# Editing a minibinder against an Adhaeribacter sigma factor sensor

The target was the sensor of ECF-type sigma factor from Adhaeribacter.

Target sequence: MKKLPLSFILLFLVISASTQGFSQDRHHPSKERLQNIQNAKIAFLTEKLELTPEQSQRFWPIYNQLETEREAYRNKWRSLRNENLDAMNDVEIRNALNTRLSWRQGELDLDKQYMDKFLRVISVRQLAMLYRSEREFTRVLLKKLDGDRSTTGK

Starting binder sequence: PPVEDMTFEQLLERATLDDPTDFLIYLLFNLFQSEGAIEEYLADPELHELIAGFAERLLEDEEDFKRRFKEVKPDATDQDFENFVRDMRAVIAR

Co-folded model of the target and the binder:
Amino acid sequence: MKKLPLSFILLFLVISASTQGFSQDRHHPSKERLQNIQNAKIAFLTEKLELTPEQSQRFWPIYNQLETEREAYRNKWRSLRNENLDAMNDVEIRNALNTRLSWRQGELDLDKQYMDKFLRVISVRQLAMLYRSEREFTRVLLKKLDGDRSTTGK
Amino acid sequence: PPVEDMTFEQLLERATLDDPTDFLIYLLFNLFQSEGAIEEYLADPELHELIAGFAERLLEDEEDFKRRFKEVKPDATDQDFENFVRDMRAVIAR
């Protein structure tokens, strides 16, 4: 269970940050679809956390900022995956190992920072529900996609 | 109806109409970019089976999959795609 905070940070960036990472000038189904997914997530979490209108107004800007920072870490990890050890000397490898540890520490610090920010707006019970509801939203979404596959006959 | 008036169920239904493969690719790719996020999901057997099944279907036509991936993530490199395929095969093998 000690991996939970790290996983929760990255899971939320998958859904929310996506609408800003795509081409904004294209009339593409993926852009409209991703916006609808984001709106569905907002509706789902608002209901699950039982956010009041006043809480929602303060919560969502904080949540959106967190997702931007999560996306930045996702891009960092992507770049680290592309390193080739055979092309690196010992100094470069040591630096890459230290960088990985530094980014893990940074992600943990991000979790702690945003926990404090959220608790200024929502209760601790609502915050605990946020983490559980993030995973549940993804489960509901994946099950919906799987069910639609069955109804389309393939 | 306007988006502001739609329920969660209506929004989810609209979002999953008409071949949601682009969103599925986006979701899976971002999930694999975390050191810990995918492991958290795979610890749940139901989620593991769902993700593995989607990965199997995407890999049935790898050329189509790559084309759609590049549309979803235009800044992705060929190495990003190769890493993504490797991650998907690993999930299927578990």

All structures and binding outcomes described here were predicted by computation, and none was measured.

## Binder helices 2, 4 and 5 and the target's R139–R149 stretch

The first round made the edit L24F in binder helix 2, and it ranked lower than the starting design, which remained the template for further edits. Leucine had only grazed target L142 and L145, while phenylalanine pressed against both and against L141. However, the binder shifted, and its A15, L17 and D18 lost their backbone hydrogen bonds to target R33. The ring suited the hydrophobic patch chemically but was probably too bulky for the space.

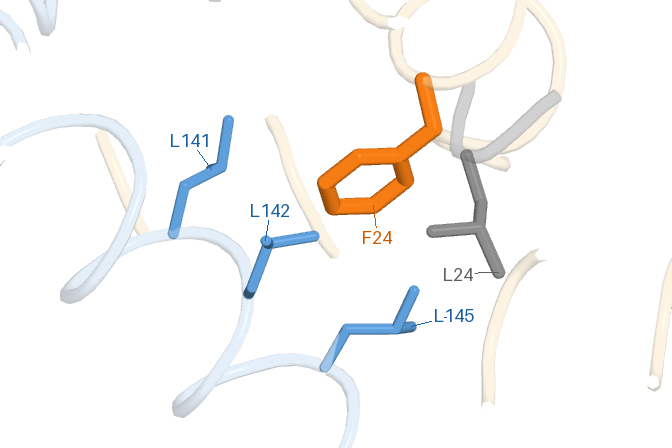
L24F beside target L141, L142 and L145, with the old side chain in gray, the new one in orange and target residues in blue. In every panel, a dashed line is a polar contact in that particular model; the text counts only contacts that most of the models share.

E46F, in helix 4, also ranked lower and was dropped. Glutamate had formed salt bridges with target R139 and K143, whereas phenylalanine merely rested against K143. Binder L50 and F54 also lost contact with target L142. An uncharged ring appeared to be a poor substitute for a carboxylate beside this basic patch.

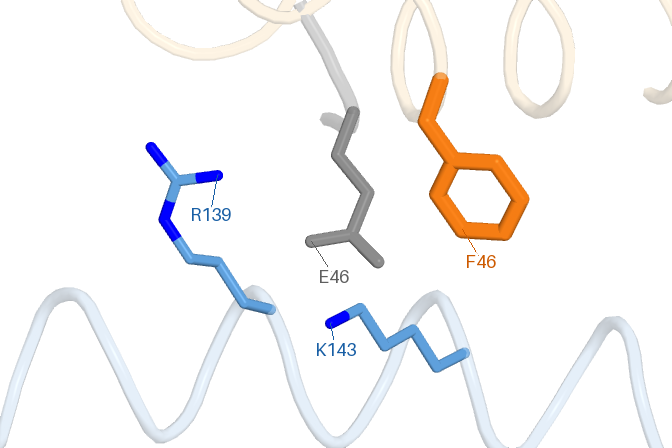
E46F with target R139 and K143.

With F69L, in helix 5, the design ranked higher and became the template. Neither side chain made a lasting contact with the target, but the binder settled differently. Its P20 and L24 gained contact with target L141, its F8 moved from target A40 and F137 to E47, and its V3 left target N39. The effect was presumably indirect, perhaps through altered packing within the binder.

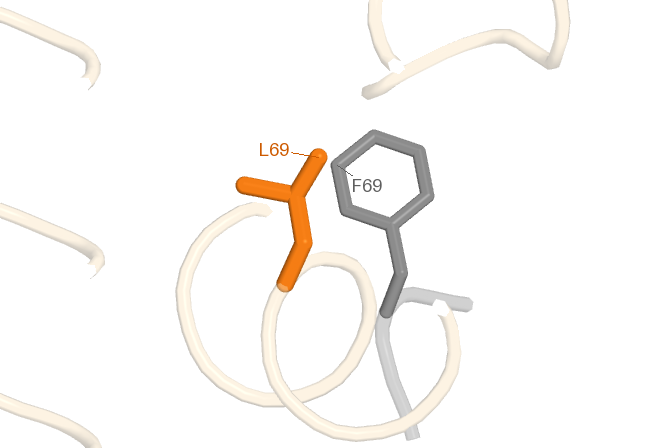
F69L, with no target residue near enough to be drawn.

R57H, in helix 4, ranked about level with the new template and was not kept. Arginine had formed a salt bridge with target D146 while lying against the positively charged R149. Histidine kept the R149 contact without the bridge or the like-charge pairing, so the lost attraction and the relieved repulsion may have cancelled.

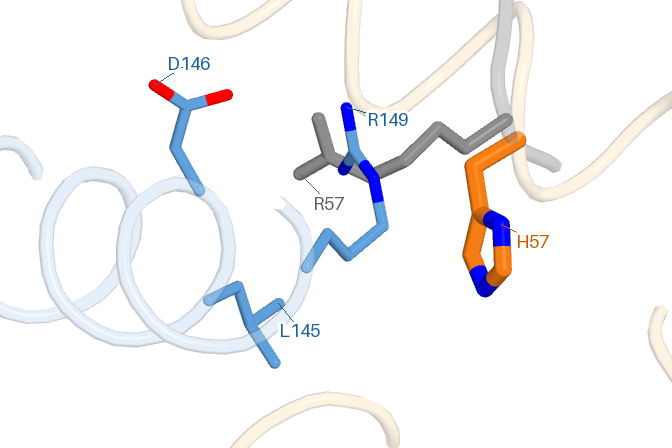
R57H with target L145, D146 and R149.

In the same helix, L50R left the ranking essentially unchanged, and the template kept its leucine. Like leucine, arginine lay against target L142 and K143, plausibly using the hydrocarbon part of its long side chain. It added a salt bridge to target D146 but also brought positive charge close to K143, which may have offset the gain.

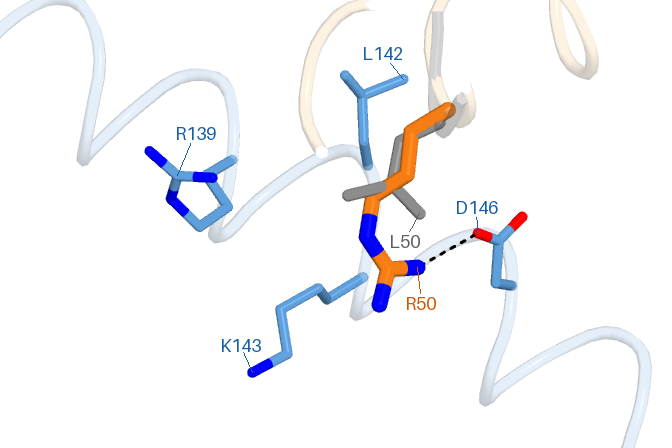
L50R with target R139, L142, K143 and D146.

The next round tried L50V, which ranked lower and was discarded. Valine touched target D146 instead of L142 and K143, and the binder moved, taking its P20 and L24 away from target L141. Together with the arginine result, this suggested that position 50 needed enough length to reach L142 and K143. A short, branched hydrophobic side chain did not seem sufficient.

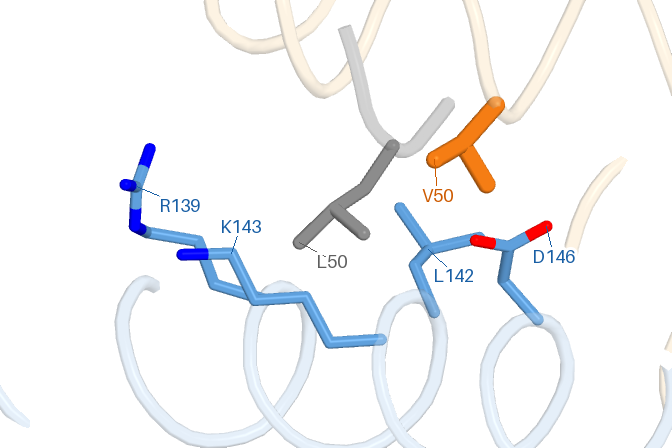
L50V with target R139, L142, K143 and D146.

## The fringes of the interface on helices 2 and 4

L17M, at the start of helix 2, ranked about the same as the template and was not adopted. Neither leucine nor the more flexible methionine held a steady contact with the target, consistent with a tolerant position. Elsewhere, the salt bridge from binder E40 to target R135 disappeared at no evident cost.

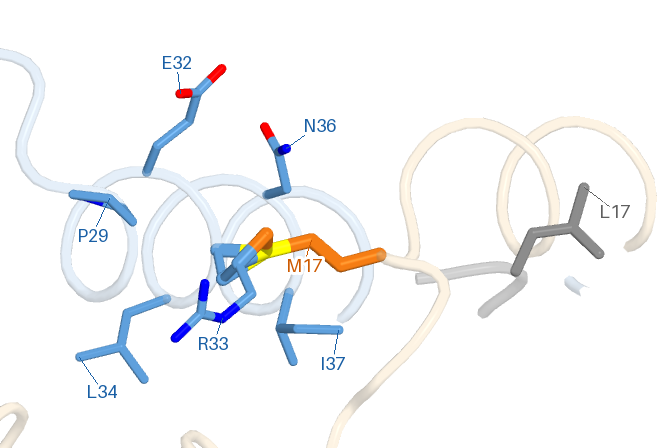
L17M, with the old binder overlaid on the new pose, near target P29, E32, R33, L34, N36 and I37.

Near the other end of that helix, F32P ranked far lower and was rejected. Phenylalanine had only brushed target R81, and proline made no stable contact, so little was lost locally. Yet the binder shifted, and its P20 and L24 came off target L141. Proline lacks the backbone amide hydrogen used in helical hydrogen bonding, so it probably distorted a helix that supplied much of the interface.

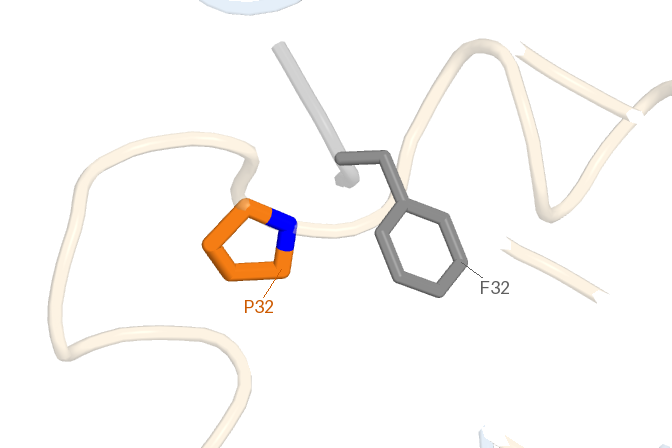
F32P, with the old binder overlaid on the new pose and no target residue close enough to be drawn.

I51E, in helix 4, likewise ranked far below the template and was set aside. Both side chains made only glancing contact with target L142. Binder P20 lost target L141 and binder R57 lost its salt bridge to target D146, although binder E13 gained one to target K144. A likely explanation was that isoleucine supported the binder's hydrophobic packing, where a charge would be costly to bury.

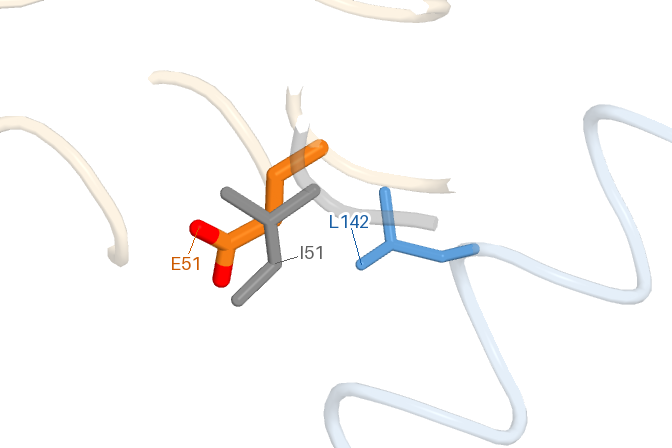
I51E beside target L142.

## Around the target's E71–N82 stretch

Q79R, in helix 6, made no appreciable difference to the ranking and was not carried forward. Glutamine and arginine both sat against target N82, and the added charge found no salt-bridge partner. Either long polar side chain seemed adequate here.

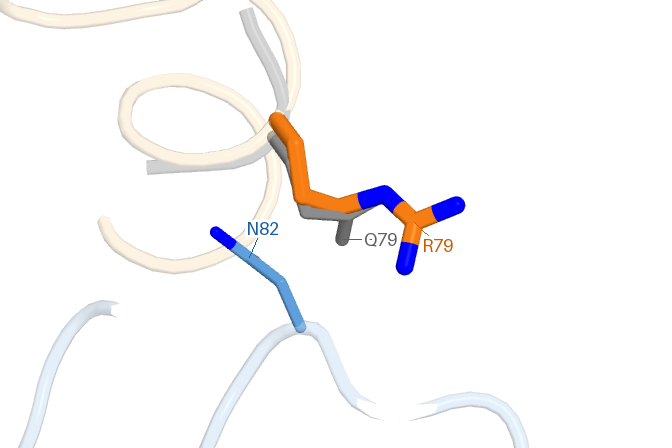
Q79R beside target N82.

Further along helix 6, D87E ranked on a par with the template, which stayed unchanged. The longer glutamate preserved aspartate's salt bridge to target R81, although binder N83 lost its contact with that arginine. The charge pair apparently tolerated either side-chain length.

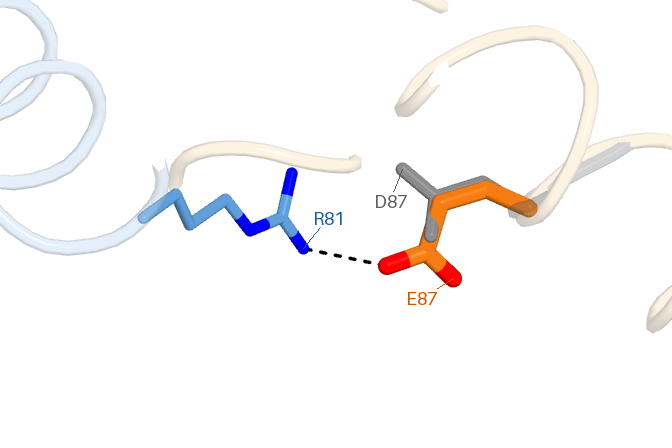
D87E beside target R81.

The round with N30D, in helix 2, also ended roughly level, so asparagine stayed. Aspartate maintained the contact with target R74 and added a salt bridge to it. Meanwhile, binder K73 lost its bridge to target E71 and moved away from the like charge of target R78. The design may simply have exchanged one charge pair for another.

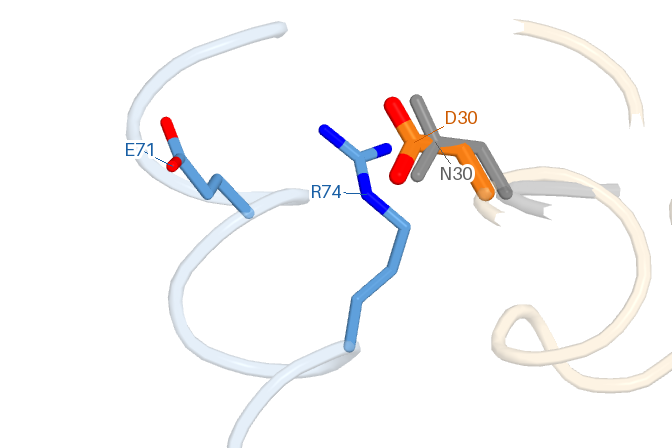
N30D with target E71 and R74.

T77H, in the loop before helix 6, ranked neither clearly higher nor lower and was left out. Neither threonine nor histidine engaged the target consistently. Binder D80 gained a packing contact with target R78, but this brought no evident benefit.

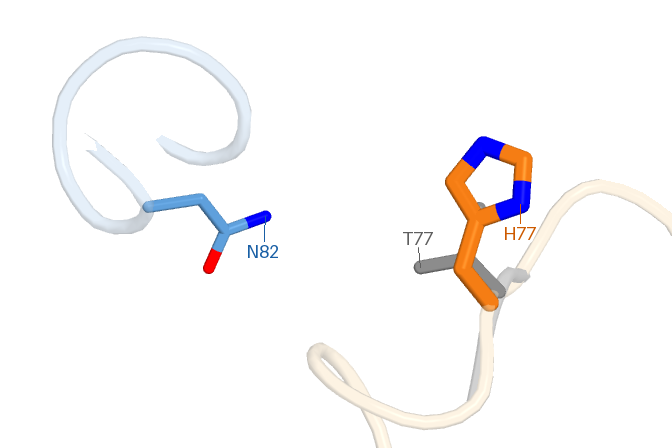
T77H near target N82.

In the same loop, K73W ranked lower and was dropped. Lysine had formed a salt bridge with target E71 despite sitting near the positive R78, while tryptophan only skimmed target R74 and R78. Binder D75 also lost its salt bridge to R78, and binder F29 lost contact with that residue. A new hydrogen bond from binder N30 to target R74 apparently could not make up for the disrupted charge network.

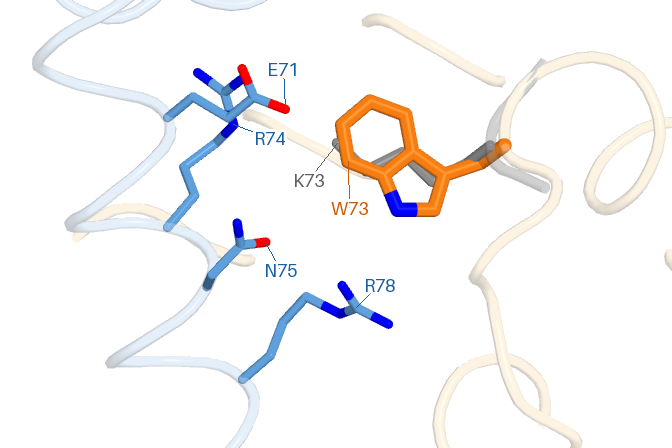
K73W with target E71, R74, N75 and R78.

## The binder's N-terminal half

D5Q, in the loop before helix 1, left the ranking about where it was and was not retained. Neither aspartate nor glutamine had a persistent partner on the target. The negative charge at this position seemed to contribute little to predicted binding.

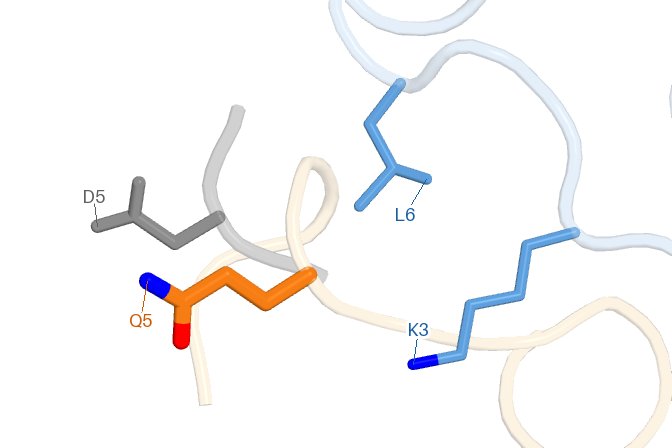
D5Q near target K3 and L6.

D44S, in the loop between helices 3 and 4, ranked much like the template and did not replace it. Aspartate had formed a salt bridge with target R139, whereas serine made no lasting contact. The bridge may have been dispensable because binder E46 also paired with R139. Elsewhere, binder E71 picked up a contact with target S30.

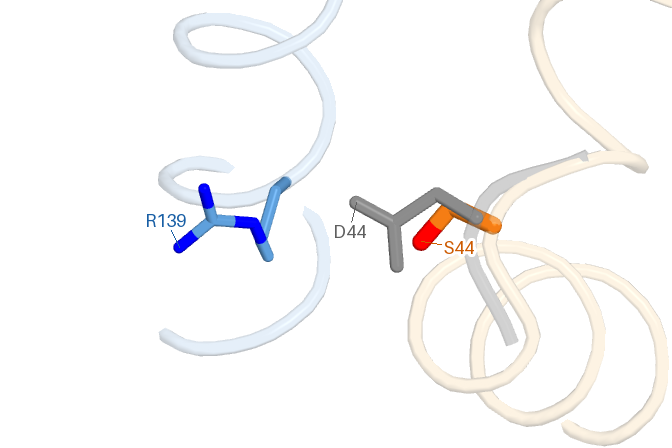
D44S beside target R139.

P20V, early in helix 2, ranked higher and was taken into the template. Proline had contacted target L141 and L145, and valine kept both while also reaching K144. Binder F8 returned from target E47 to A40 and F137, although binder E9 came close to the like charge of E47. Valine may have fitted the leucines and the hydrocarbon stem of K144 more snugly, while freeing the backbone from proline's ring.

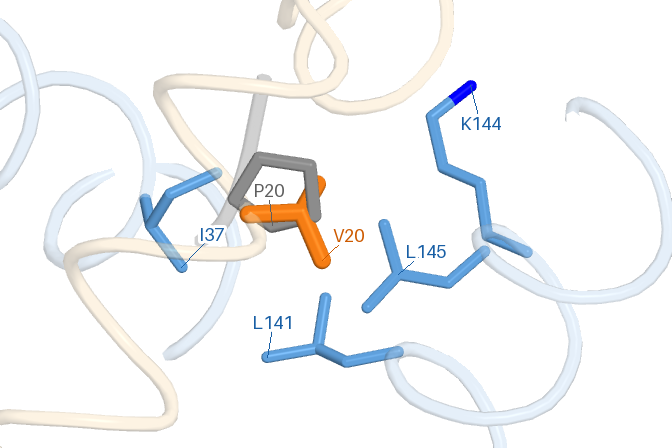
P20V with target I37, L141, K144 and L145.

## The interface as a whole

The best design was F69L+P20V. It ranked far higher than the starting binder, and its interface was predicted with confidence.

Final binder sequence: PPVEDMTFEQLLERATLDDVTDFLIYLLFNLFQSEGAIEEYLADPELHELIAGFAERLLEDEEDFKRRLKEVKPDATDQDFENFVRDMRAVIAR

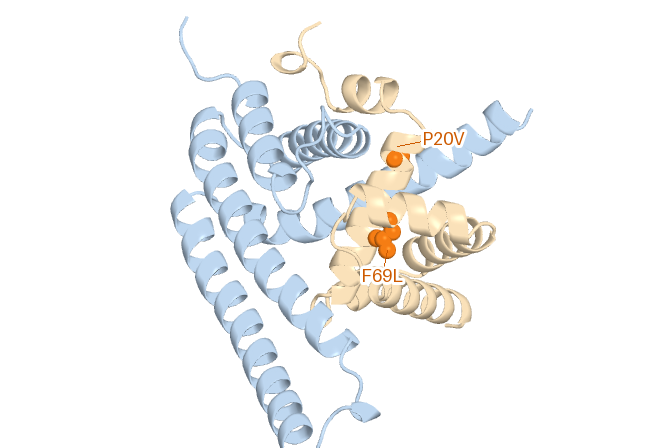
The final complex, with the target in pale blue, the binder in pale orange and the side chains changed by F69L+P20V as orange spheres.

The predictions favored a hydrophobic center built from side chains of well-matched size. In the final model, binder V20, F23, L24, L50 and F54 covered the target surface around L141, L142 and L145. Binder F23 also reached target L34, I37 and F137, and binder F8 and L11 lay over target A40. Among the side chains compared, valine was preferred to proline at position 20 and leucine to phenylalanine at 24, while position 50 seemed to need the reach of leucine or arginine.

Around that center, the predictions favored keeping an acid at binder position 46, facing target R139 and K143, and lysine at 73, facing target E71, though each was compared only with an aromatic residue. Binder D22, D75, D80 and D87 supplied further negative charge opposite target R33, R78 and R81. Not every salt bridge mattered, since adding one at binder position 30 or 50, or removing one at 44 or 57, left the ranking about level.

Positions with little direct contact mattered too, and the predictions favored leucine at binder position 69, isoleucine at 51 and phenylalanine at 32. They argued against extra bulk at 24, a short side chain at 50 and aromatic rings in place of the charges at 46 and 73, and most strongly against proline late in helix 2 or a negative charge at 51.